# An antibody Fv against a Novosphingobium COG3650 family protein

The target is a COG3650 family protein from Novosphingobium, or possibly one domain of it.

Target sequence: MPGDAADHRPWNGITAQETVHFMGTEPFWNGTVGPRGLTYATPGDEKGETAPVTRFAGRGGVSFSGVLSDKPTTLVVTPGECSDGMSDARYPFIVTLRIGETTLKGCGWTDREPRSRTGG

Starting Fv: VH: QVQLVQSGAEVKKPGSSVKVSCKASGGTLNNNLISWVRQAPGQGLEWMGGIIPIALIINYAQKFQGRVTITADESTSTAYMELSSLRSEDTAVYYCARVELRENDGTLELDFTESIWGQGTTVTVSS VL: QSALTQPASVSASPGQSITISCTGTSSDVGDDDDVSWYQQHPGKAPKLLIFDDSNRRSGVSHRFSGSKSGNTASLTISGLQAEDEADYYCSSVIYMITEVFGTGTKVTVL

Backbone model:
């Protein structure tokens, strides 16, 4: 039996139409990425900066690339249990954001894959 | 029609560096994955790292992290792999390989249909 | 990341069929991870035979077929011929662009 065509798809845990919410705590940063681009915000810039992105779907994850503050920027989202290190919340995605030479690690979720809390 | 042409063989001393080039003849590198794979004499294939220039993705195998640097120069359609702090165990044939990207509903994904490999570059590390 | 496990060698007479296994885990061979197969003759660059588990590259003989079940992928060569004597490698792209290769299998035509 030839391979099933459905088995050849890139990782589909987050569709191109979905918005990923993300955040980190060392330092604090947050944002979203999806059809309307990537928005990156901090406590010192709460509205944040928004840029258009190119979406790449690989095996085991998805990445979004663009330019923030004239610096090459890449956000990689992969499945995996993630903790913000400050609460008992659990997040379904791990997020790695590179802006220029700075790399930030954080957590992500979507409406379809929301964060949760342990212990109840 | 597209070919990957690599730079010529090199003989190096331990502790030095080597930089191997991989030029896309008849095409470009920007919308492609360029991977580097090496093969020591009598051994299997070993992935070293790769780059997708348009997606700003560069990734290295953990074994080579800190010693390998992969870059691409879009203006010359040439990718480079530089390996530093060479040892005799780094004696191998070094290959580049290209995998195209396909766009599907606004998303780029790997498309192996037309993947190609360069001819290989022999690097010999000896004293 | 550990290499994918392949038998070190397989041999058979011309006209026979052989199957080369490629065994990993659910994170590298199973689930949605697509397996490729390469043929390498001595002194030559690897040549892609099969991609996406079972898709034969244009120009590759129909004697080559790929399949996957669970965490094991397989390359079958039917009607073995002298020119099939070569090394064969499986591979999978496991994390965005990271590729892991199998340990390789030397095929000998008796």
């Amino acid at each position: 039996m030839p391979g099933d065509a459905a088995d050849h798809r890139p990782w589909n845990g987050i569709t191109a139409q979905e918005t990923v919410h993300f955040m980190g705590t060392e330092p604090f940063w947050n944002g979203t990425v999806g059809p309307r681009g990537l928005t990156y915000a901090t406590p010192g810039d709460e509205k944040g900066e928004t840029a258009p992105v190119t979406r790449f779907a690989g095996r085991g994850g998805v990445s979004f690339s663009g330019v923030l503050s004239d610096k090459p920027t890449t956000l990689v989202v992969t499945p995996g249990e993630c903790s913000d290190g400050m609460s008992d919340a659990r997040y379904p995605f791990i997020v790695t954001l590179r802006i220029g030479e700075t790399t930030l690690k954080g957590c992500g979720w979507t409406d379809r894959e929301p964060r949760s809390r342990t212990g109840g | 029609q597209v070919q990957l042409v690599q730079s010529g063989a090199e003989v190096k001393k331990p502790g030095s560096s080597v930089k191997v080039s991989c030029k896309a003849s008849g095409g470009t590198l920007n919308n492609n994955l360029i991977s580097w794979v090496r093969q020591a004499p009598g051994q299997g294939l070993e992935w070293m790292g790769g780059i997708i220039p348009i997606a700003l993705i560069i990734n290295y195998a953990q074994k080579f992290q800190g010693r390998v640097t992969i870059t691409a120069d879009e203006s010359t359609s040439t990718a480079y792999m530089e390996l530093s702090s060479l040892r005799s165990e780094d004696t191998a044939v070094y290959y580049c390989a290209r995998v195209e990207l396909r766009e599907n509903d606004g998303t780029l994904e790997l498309d192996f249909t037309e993947s190609i490999w360069g001819q290989g570059t022999t690097v010999t590390v000896s004293s | 990341q550990s290499a994918l496990t392949q038998p070190a060698s397989v041999s058979a007479s011309p006209g026979q069929s052989i199957t080369i296994s490629c065994t990993g885990t659910s994170s590298d061979v199973g689930d949605d991870d697509d397996v490729s197969w390469y043929q390498q003759h001595p002194g030559k660059a690897p040549k892609l035979l099969i991609f996406d588990d079972s898709n034969r590259r244009s120009g590759v003989s129909h004697r080559f077929s790929g399949s996957k079940s669970g965490n094991t992928a397989s390359l079958t060569i039917s009607g073995l011929q002298a020119e099939d004597e070569a090394d064969y490698y499986c591979s999978s792209v496991i994390y965005m662009i990271t590729e892991v290769f199998g340990t390789g299998t030397k095929v000998t035509v008796l």

Residues are numbered sequentially along each chain, not by an antibody numbering scheme. All structures and binding outcomes here come from computation rather than measurement.

The starting design sits across the target's strands. Heavy I52, I57, L101, L108 and L110, with light M96 and I97, surround target F56. Heavy L108 also pairs its backbone with target R55 and A57, while heavy L56 rests on target S65 and P72. Light D34 forms a salt bridge with R59 in a target loop, and light CDR-L2 reaches target P2 and H8. Each candidate is compared with the incumbent, the best design so far.

## Light D53N

Light D53N leaves predicted binding about unchanged, and the starting design stays. Neither aspartate nor asparagine holds a steady target contact at this CDR-L2 position, so the charge seems to matter little.

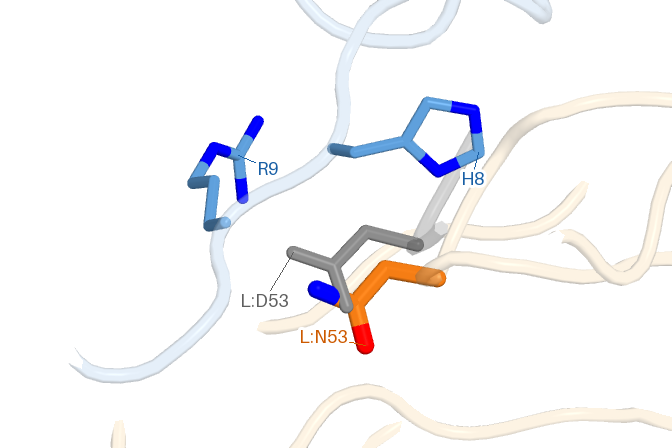
Light D53N near target H8 and R9, with the old side chain gray, the new one orange and target residues blue. Throughout, dashed lines are the polar contacts of just the one model drawn; the discussion ignores those that don't recur across predictions.

## Heavy L56W/I57Q and light Y95Q

Heavy L56W/I57Q with light Y95Q greatly hurts predicted binding. The original residues lie against target S65 and P72, F56, and T78, respectively. The candidate cannot be placed reliably, so its contacts are unknown. Two nonpolar surfaces turn polar and a third grows bulkier, and any of these could be responsible.

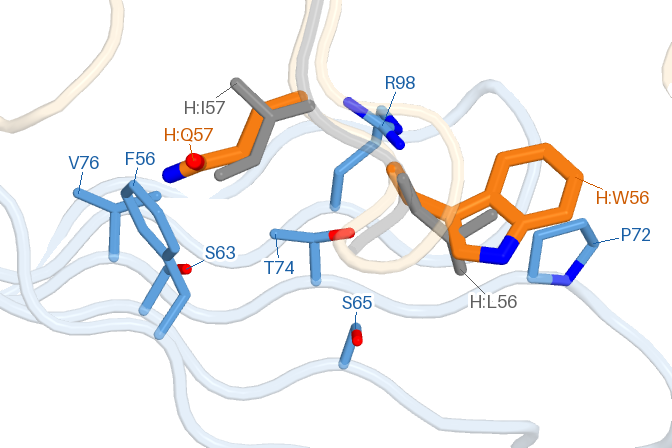
Heavy L56W/I57Q, laid onto the earlier design's pose, near target F56, S65 and P72.

## Light D33T

For light D33T, the prediction is essentially no change from the incumbent. The CDR-L1 aspartate only grazes target R59, whereas threonine makes a backbone hydrogen bond to it. The new bond brings no evident gain, and the mutation is not kept.

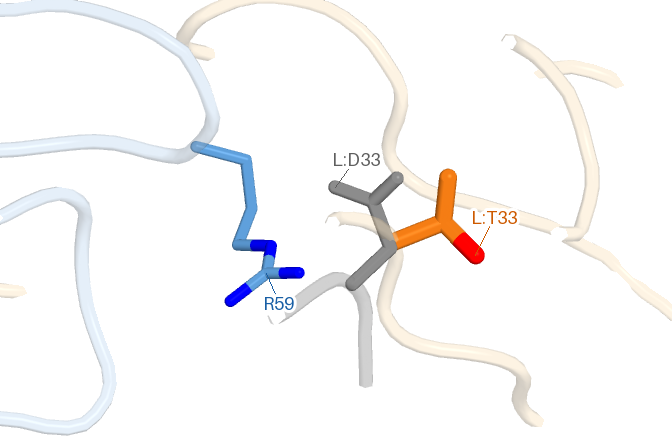
Light D33T beside target R59.

## Light D34L

Light D34L likely leaves complex formation unaffected and is not adopted. Aspartate's packing and salt bridge with target R59 give way to leucine packing against target H8. The nonpolar contact may roughly repay the lost ion pair.

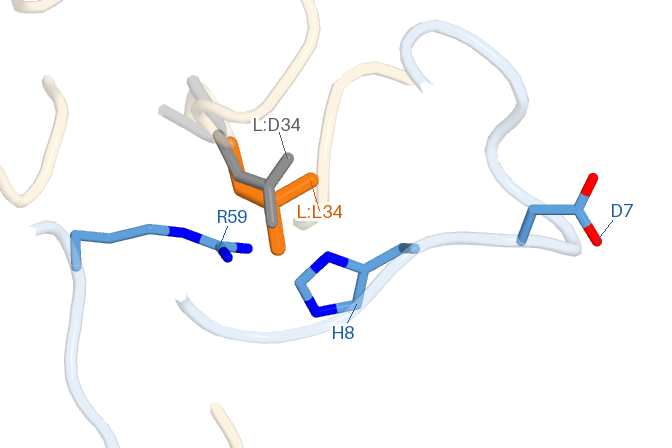
Light D34L with target D7, H8 and R59.

## Heavy L56P/I57V/L108I

With heavy L56P/I57V/L108I, predicted binding weakens sharply. No dependable pose emerges. Proline restricts the CDR-H2 backbone where leucine's bonded to target R98, and valine shortens a side chain touching target F56. Isoleucine moves a branch closer to the backbone that paired with target R55 and A57. Their effects cannot be separated.

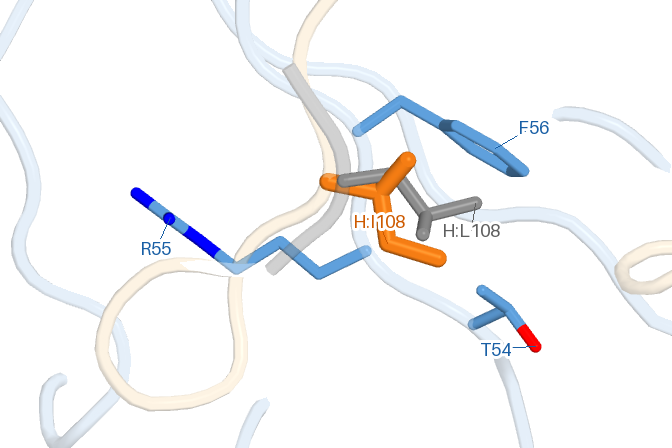
Heavy L108I beside target T54, R55 and F56.

## Heavy L56I and light S54E/I97L

Heavy L56I with light S54E/I97L does great harm to modelled binding. The pose shifts, and heavy I56 keeps none of leucine's steady contacts. Light residue 54 trades packing on target P2 for a backbone bond with G3, but brings its negative charge close to target D7. Light residue 97 leaves target F56 for T74 and V76.

Heavy L110 also loses target F56, and light M96 loses its backbone bond with target R59. New contacts from light D52 and Y95 apparently do not compensate.

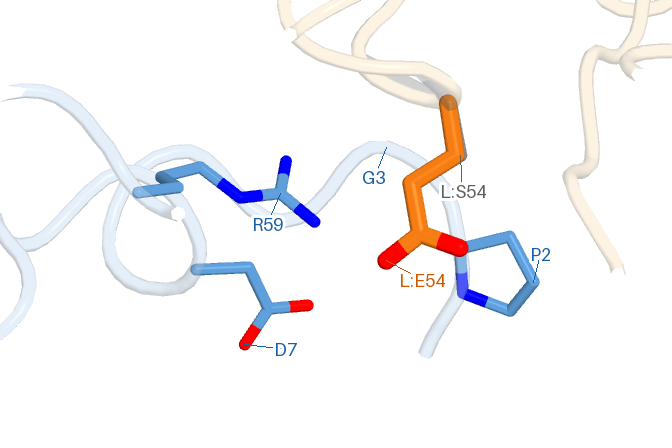
Light S54E near target P2, G3, D7 and R59, with the old binder laid onto the new pose.

## Heavy L56F and light D33S/D53N

Heavy L56F with light D33S/D53N is a predicted improvement and becomes the incumbent. Phenylalanine keeps leucine's contacts with target S65, P72 and R98, adding packing on G66 and a backbone hydrogen bond to T74. A flat ring plausibly suits the surface over a glycine.

Light S33 and N53 only brush the target, and light D34 loses its salt bridge with target R59. The contacts point toward the phenylalanine, but no candidate tests it alone.

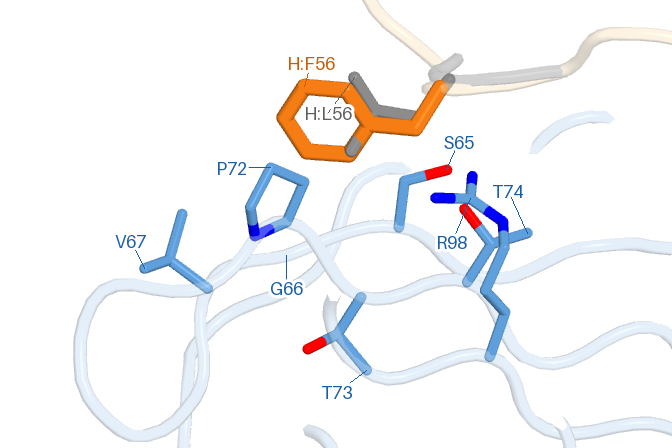
Heavy L56F with target S65, G66, P72, T74 and R98.

## Heavy F56Y

Heavy F56Y likely disfavors complex formation, so phenylalanine stays. Tyrosine retains every contact and adds packing on target V67, so the contacts do not explain the decline. One possibility is that its hydroxyl sheds water without finding a partner.

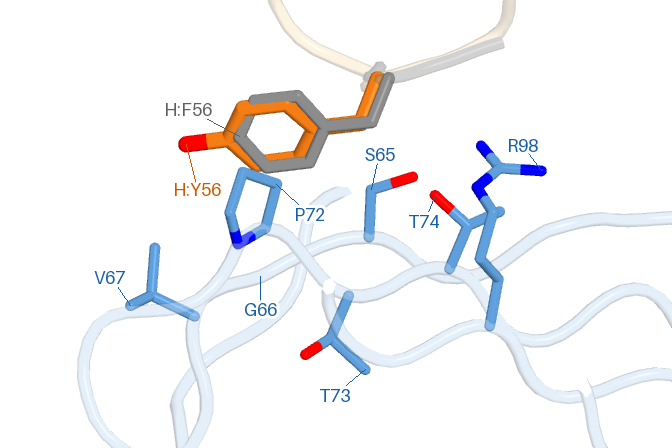
Heavy F56Y with target S65, G66, V67 and P72.

## Heavy A55I

Under heavy A55I, predicted binding holds about level, and alanine stays. Isoleucine adds packing on target T54, F56 and S65 and keeps the backbone bond to S65. However, the bond to target T74 disappears, and heavy F56 loses its packing on target S65. Gains and losses may cancel.

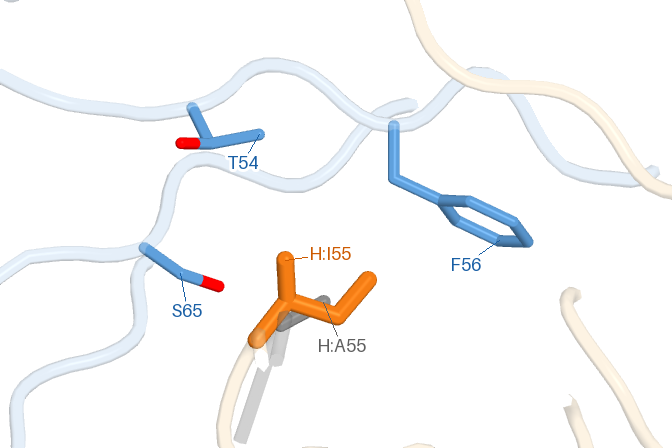
Heavy A55I beside target T54, F56 and S65.

## Heavy I57V/L110A and light N53D

Heavy I57V/L110A with light N53D severely hurts predicted binding. Both heavy side chains shrink away from target F56: valine merely grazes target S63, and alanine scarcely reaches the ring. Light residue 53 loses faint contacts with target D7 and H8. Since that exchange was neutral earlier, poorer packing around the ring is the likelier cause.

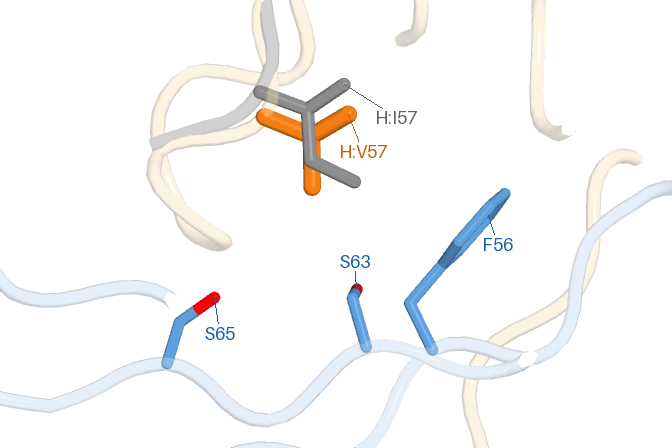
Heavy I57V near target F56, S63 and S65.

## Heavy E109N

Heavy E109N is a predicted step down from the incumbent. Asparagine, like glutamate, packs against target P10, and it adds a hydrogen bond to the backbone of target A57. The contacts do not account for the loss, though glutamate's charge may suit this arginine-rich face.

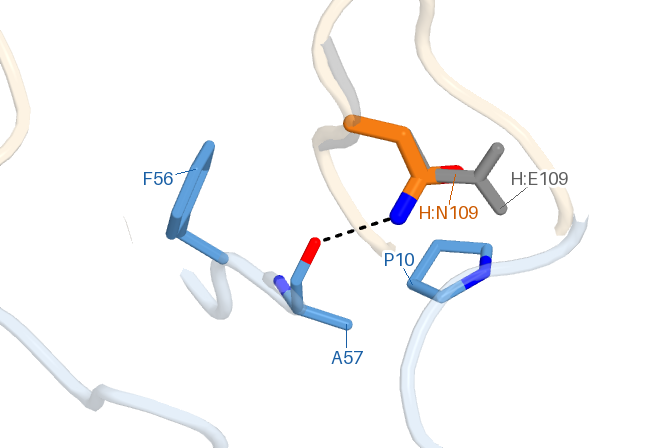
Heavy E109N with target P10, F56 and A57.

## Heavy I57N

Heavy I57N likely disfavors complex formation strongly. Isoleucine packs against target F56, while the asparagine candidate has no trustworthy pose. This single mutation suggests that a polar amide cannot replace hydrocarbon beside the ring, and that position 57 may have contributed to the earlier combined losses.

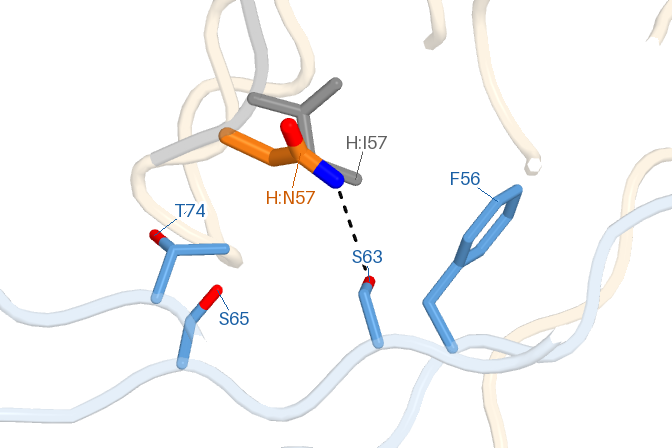
Heavy I57N near target F56, S63, S65 and T74.

## Heavy A55H/L101I and light D34W

With heavy A55H/L101I and light D34W, predicted binding falls steeply. The pose moves. Histidine keeps the backbone bond to target S65 but not T74, isoleucine firms up a marginal contact with target F56, and tryptophan packs on target R59 instead of H8.

Light Y95 gains a backbone bond with target R59, but heavy F56 leaves target S65 and G66, and heavy T107 stops packing on target R55. The added bulk may displace established contacts.

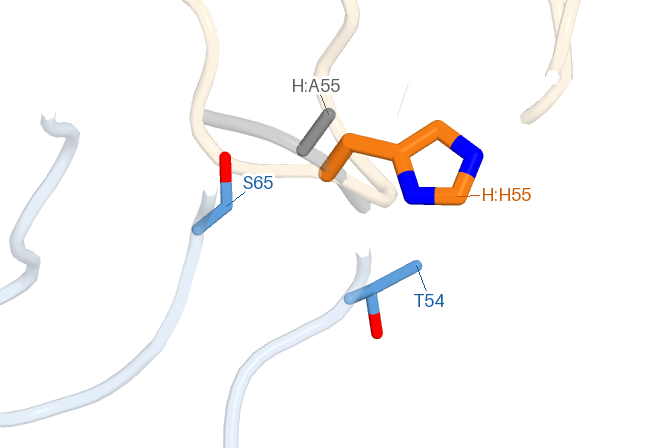
Heavy A55H beside target T54 and S65.

## Light D34L on the current incumbent

Light D34L, tried in this new background, helps predicted binding and is carried forward. Aspartate here already packs on target H8, with no salt bridge left to sacrifice. Leucine keeps that packing, while light D32 gains packing and a salt bridge with target R59. This may explain why a previously neutral mutation now pays.

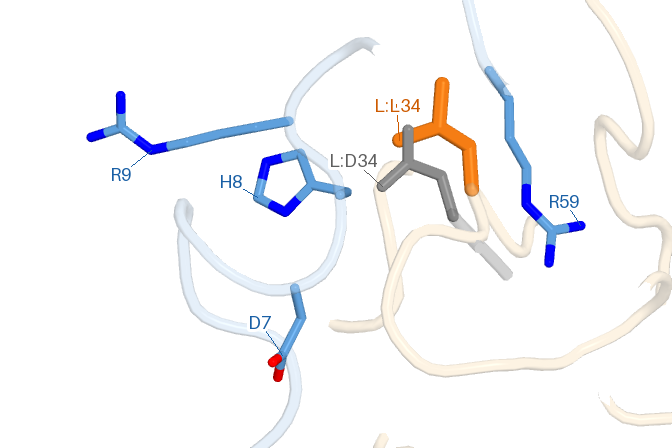
Light D34L with target D7, H8, R9 and R59.

## Heavy I58T and light I94V/Y95F

Heavy I58T with light I94V/Y95F makes no clear predicted difference and is set aside. Heavy residue 58 has no steady target contact in either form, and light residue 94 still just skims target R59. Light F95 packs on target G60 and T78 as tyrosine does, suggesting that the hydroxyl is dispensable.

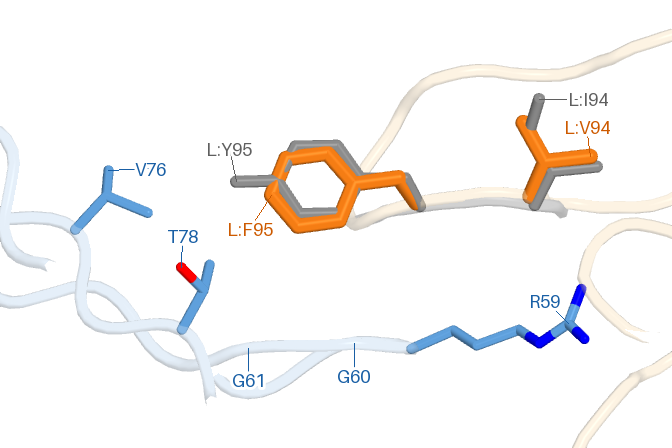
Light I94V/Y95F near target R59, G60 and T78.

## Heavy E109N and light D32W/D52Y

Heavy E109N with light D32W/D52Y likely sets complex formation far back. Heavy N109, already unfavorable alone, again contacts target P10 and A57. Light Y52 packs on target H8 as aspartate does.

Light W32 loses the packing and salt bridge with target R59, and the backbone bonds from light S26, S27 and D28 to that arginine vanish too. Light S33 and L34 gain contacts with it, but dismantling the network plausibly deepens the loss.

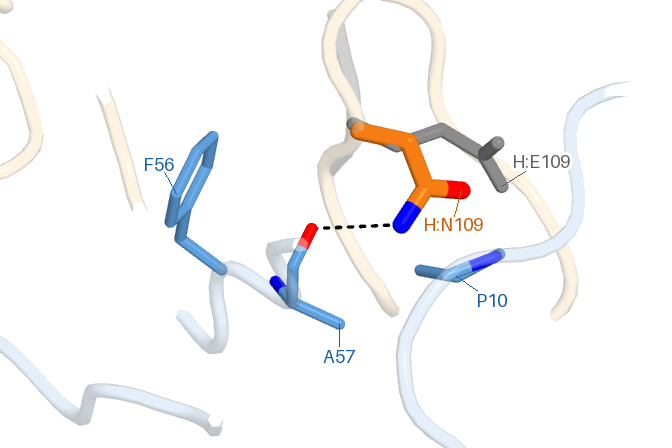
Heavy E109N with target P10, F56 and A57.

## Heavy I57F/T107D and light S27N

Heavy I57F/T107D with light S27N greatly weakens predicted binding. Heavy F57 packs on target S63 and V76 instead of F56. Heavy D107 replaces threonine's hydrogen bond to target R55 with a salt bridge but also leaves target F56. Light N27 preserves the backbone bond to target R59. The ion pair seemingly cannot offset the lost packing, although no mutation is isolated.

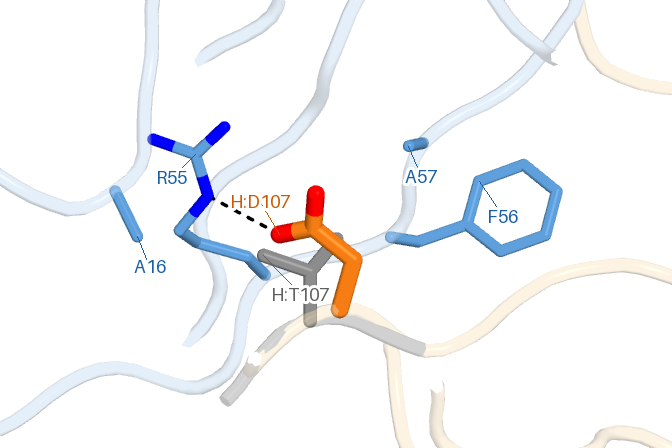
Heavy T107D with target A16, R55, F56 and A57.

## The final design and what the target wants

The best design carries heavy L56F and light D33S/D34L/D53N. It is predicted to bind far better than the start, with a confidently modelled interface.

Final Fv: VH: QVQLVQSGAEVKKPGSSVKVSCKASGGTLNNNLISWVRQAPGQGLEWMGGIIPIAFIINYAQKFQGRVTITADESTSTAYMELSSLRSEDTAVYYCARVELRENDGTLELDFTESIWGQGTTVTVSS VL: QSALTQPASVSASPGQSITISCTGTSSDVGDDSLVSWYQQHPGKAPKLLIFDNSNRRSGVSHRFSGSKSGNTASLTISGLQAEDEADYYCSSVIYMITEVFGTGTKVTVL

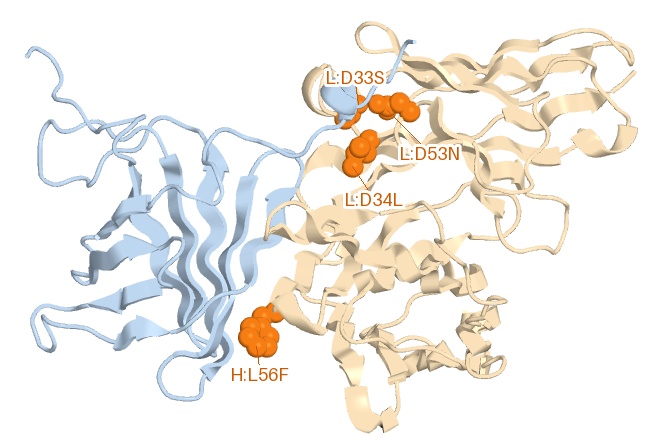
The final complex, with the target pale blue, the binder pale orange and side chains that differ from the start as orange spheres.

The predictions favor a nonpolar enclosure around target F56, built from heavy I52, I57, T107, L108 and L110 and light M96 and I97. Heavy 57 is best left as isoleucine: every candidate changing it fares far worse, though only asparagine is tested alone. Backbone pairing from heavy L108 and light M96 accompanies this packing.

At heavy 56, they favor phenylalanine over tyrosine against target S65, G66, V67 and P72. At heavy 109, they prefer glutamate to asparagine. Target R59 appears best served by acidic light D32 and the CDR-L1 backbone, with leucine at light 34 against target H8.

The changes to avoid are those that shrink or add polarity to the enclosure, or that disrupt the network around target R59. An extra hydrogen bond or salt bridge does not by itself ensure better predicted binding.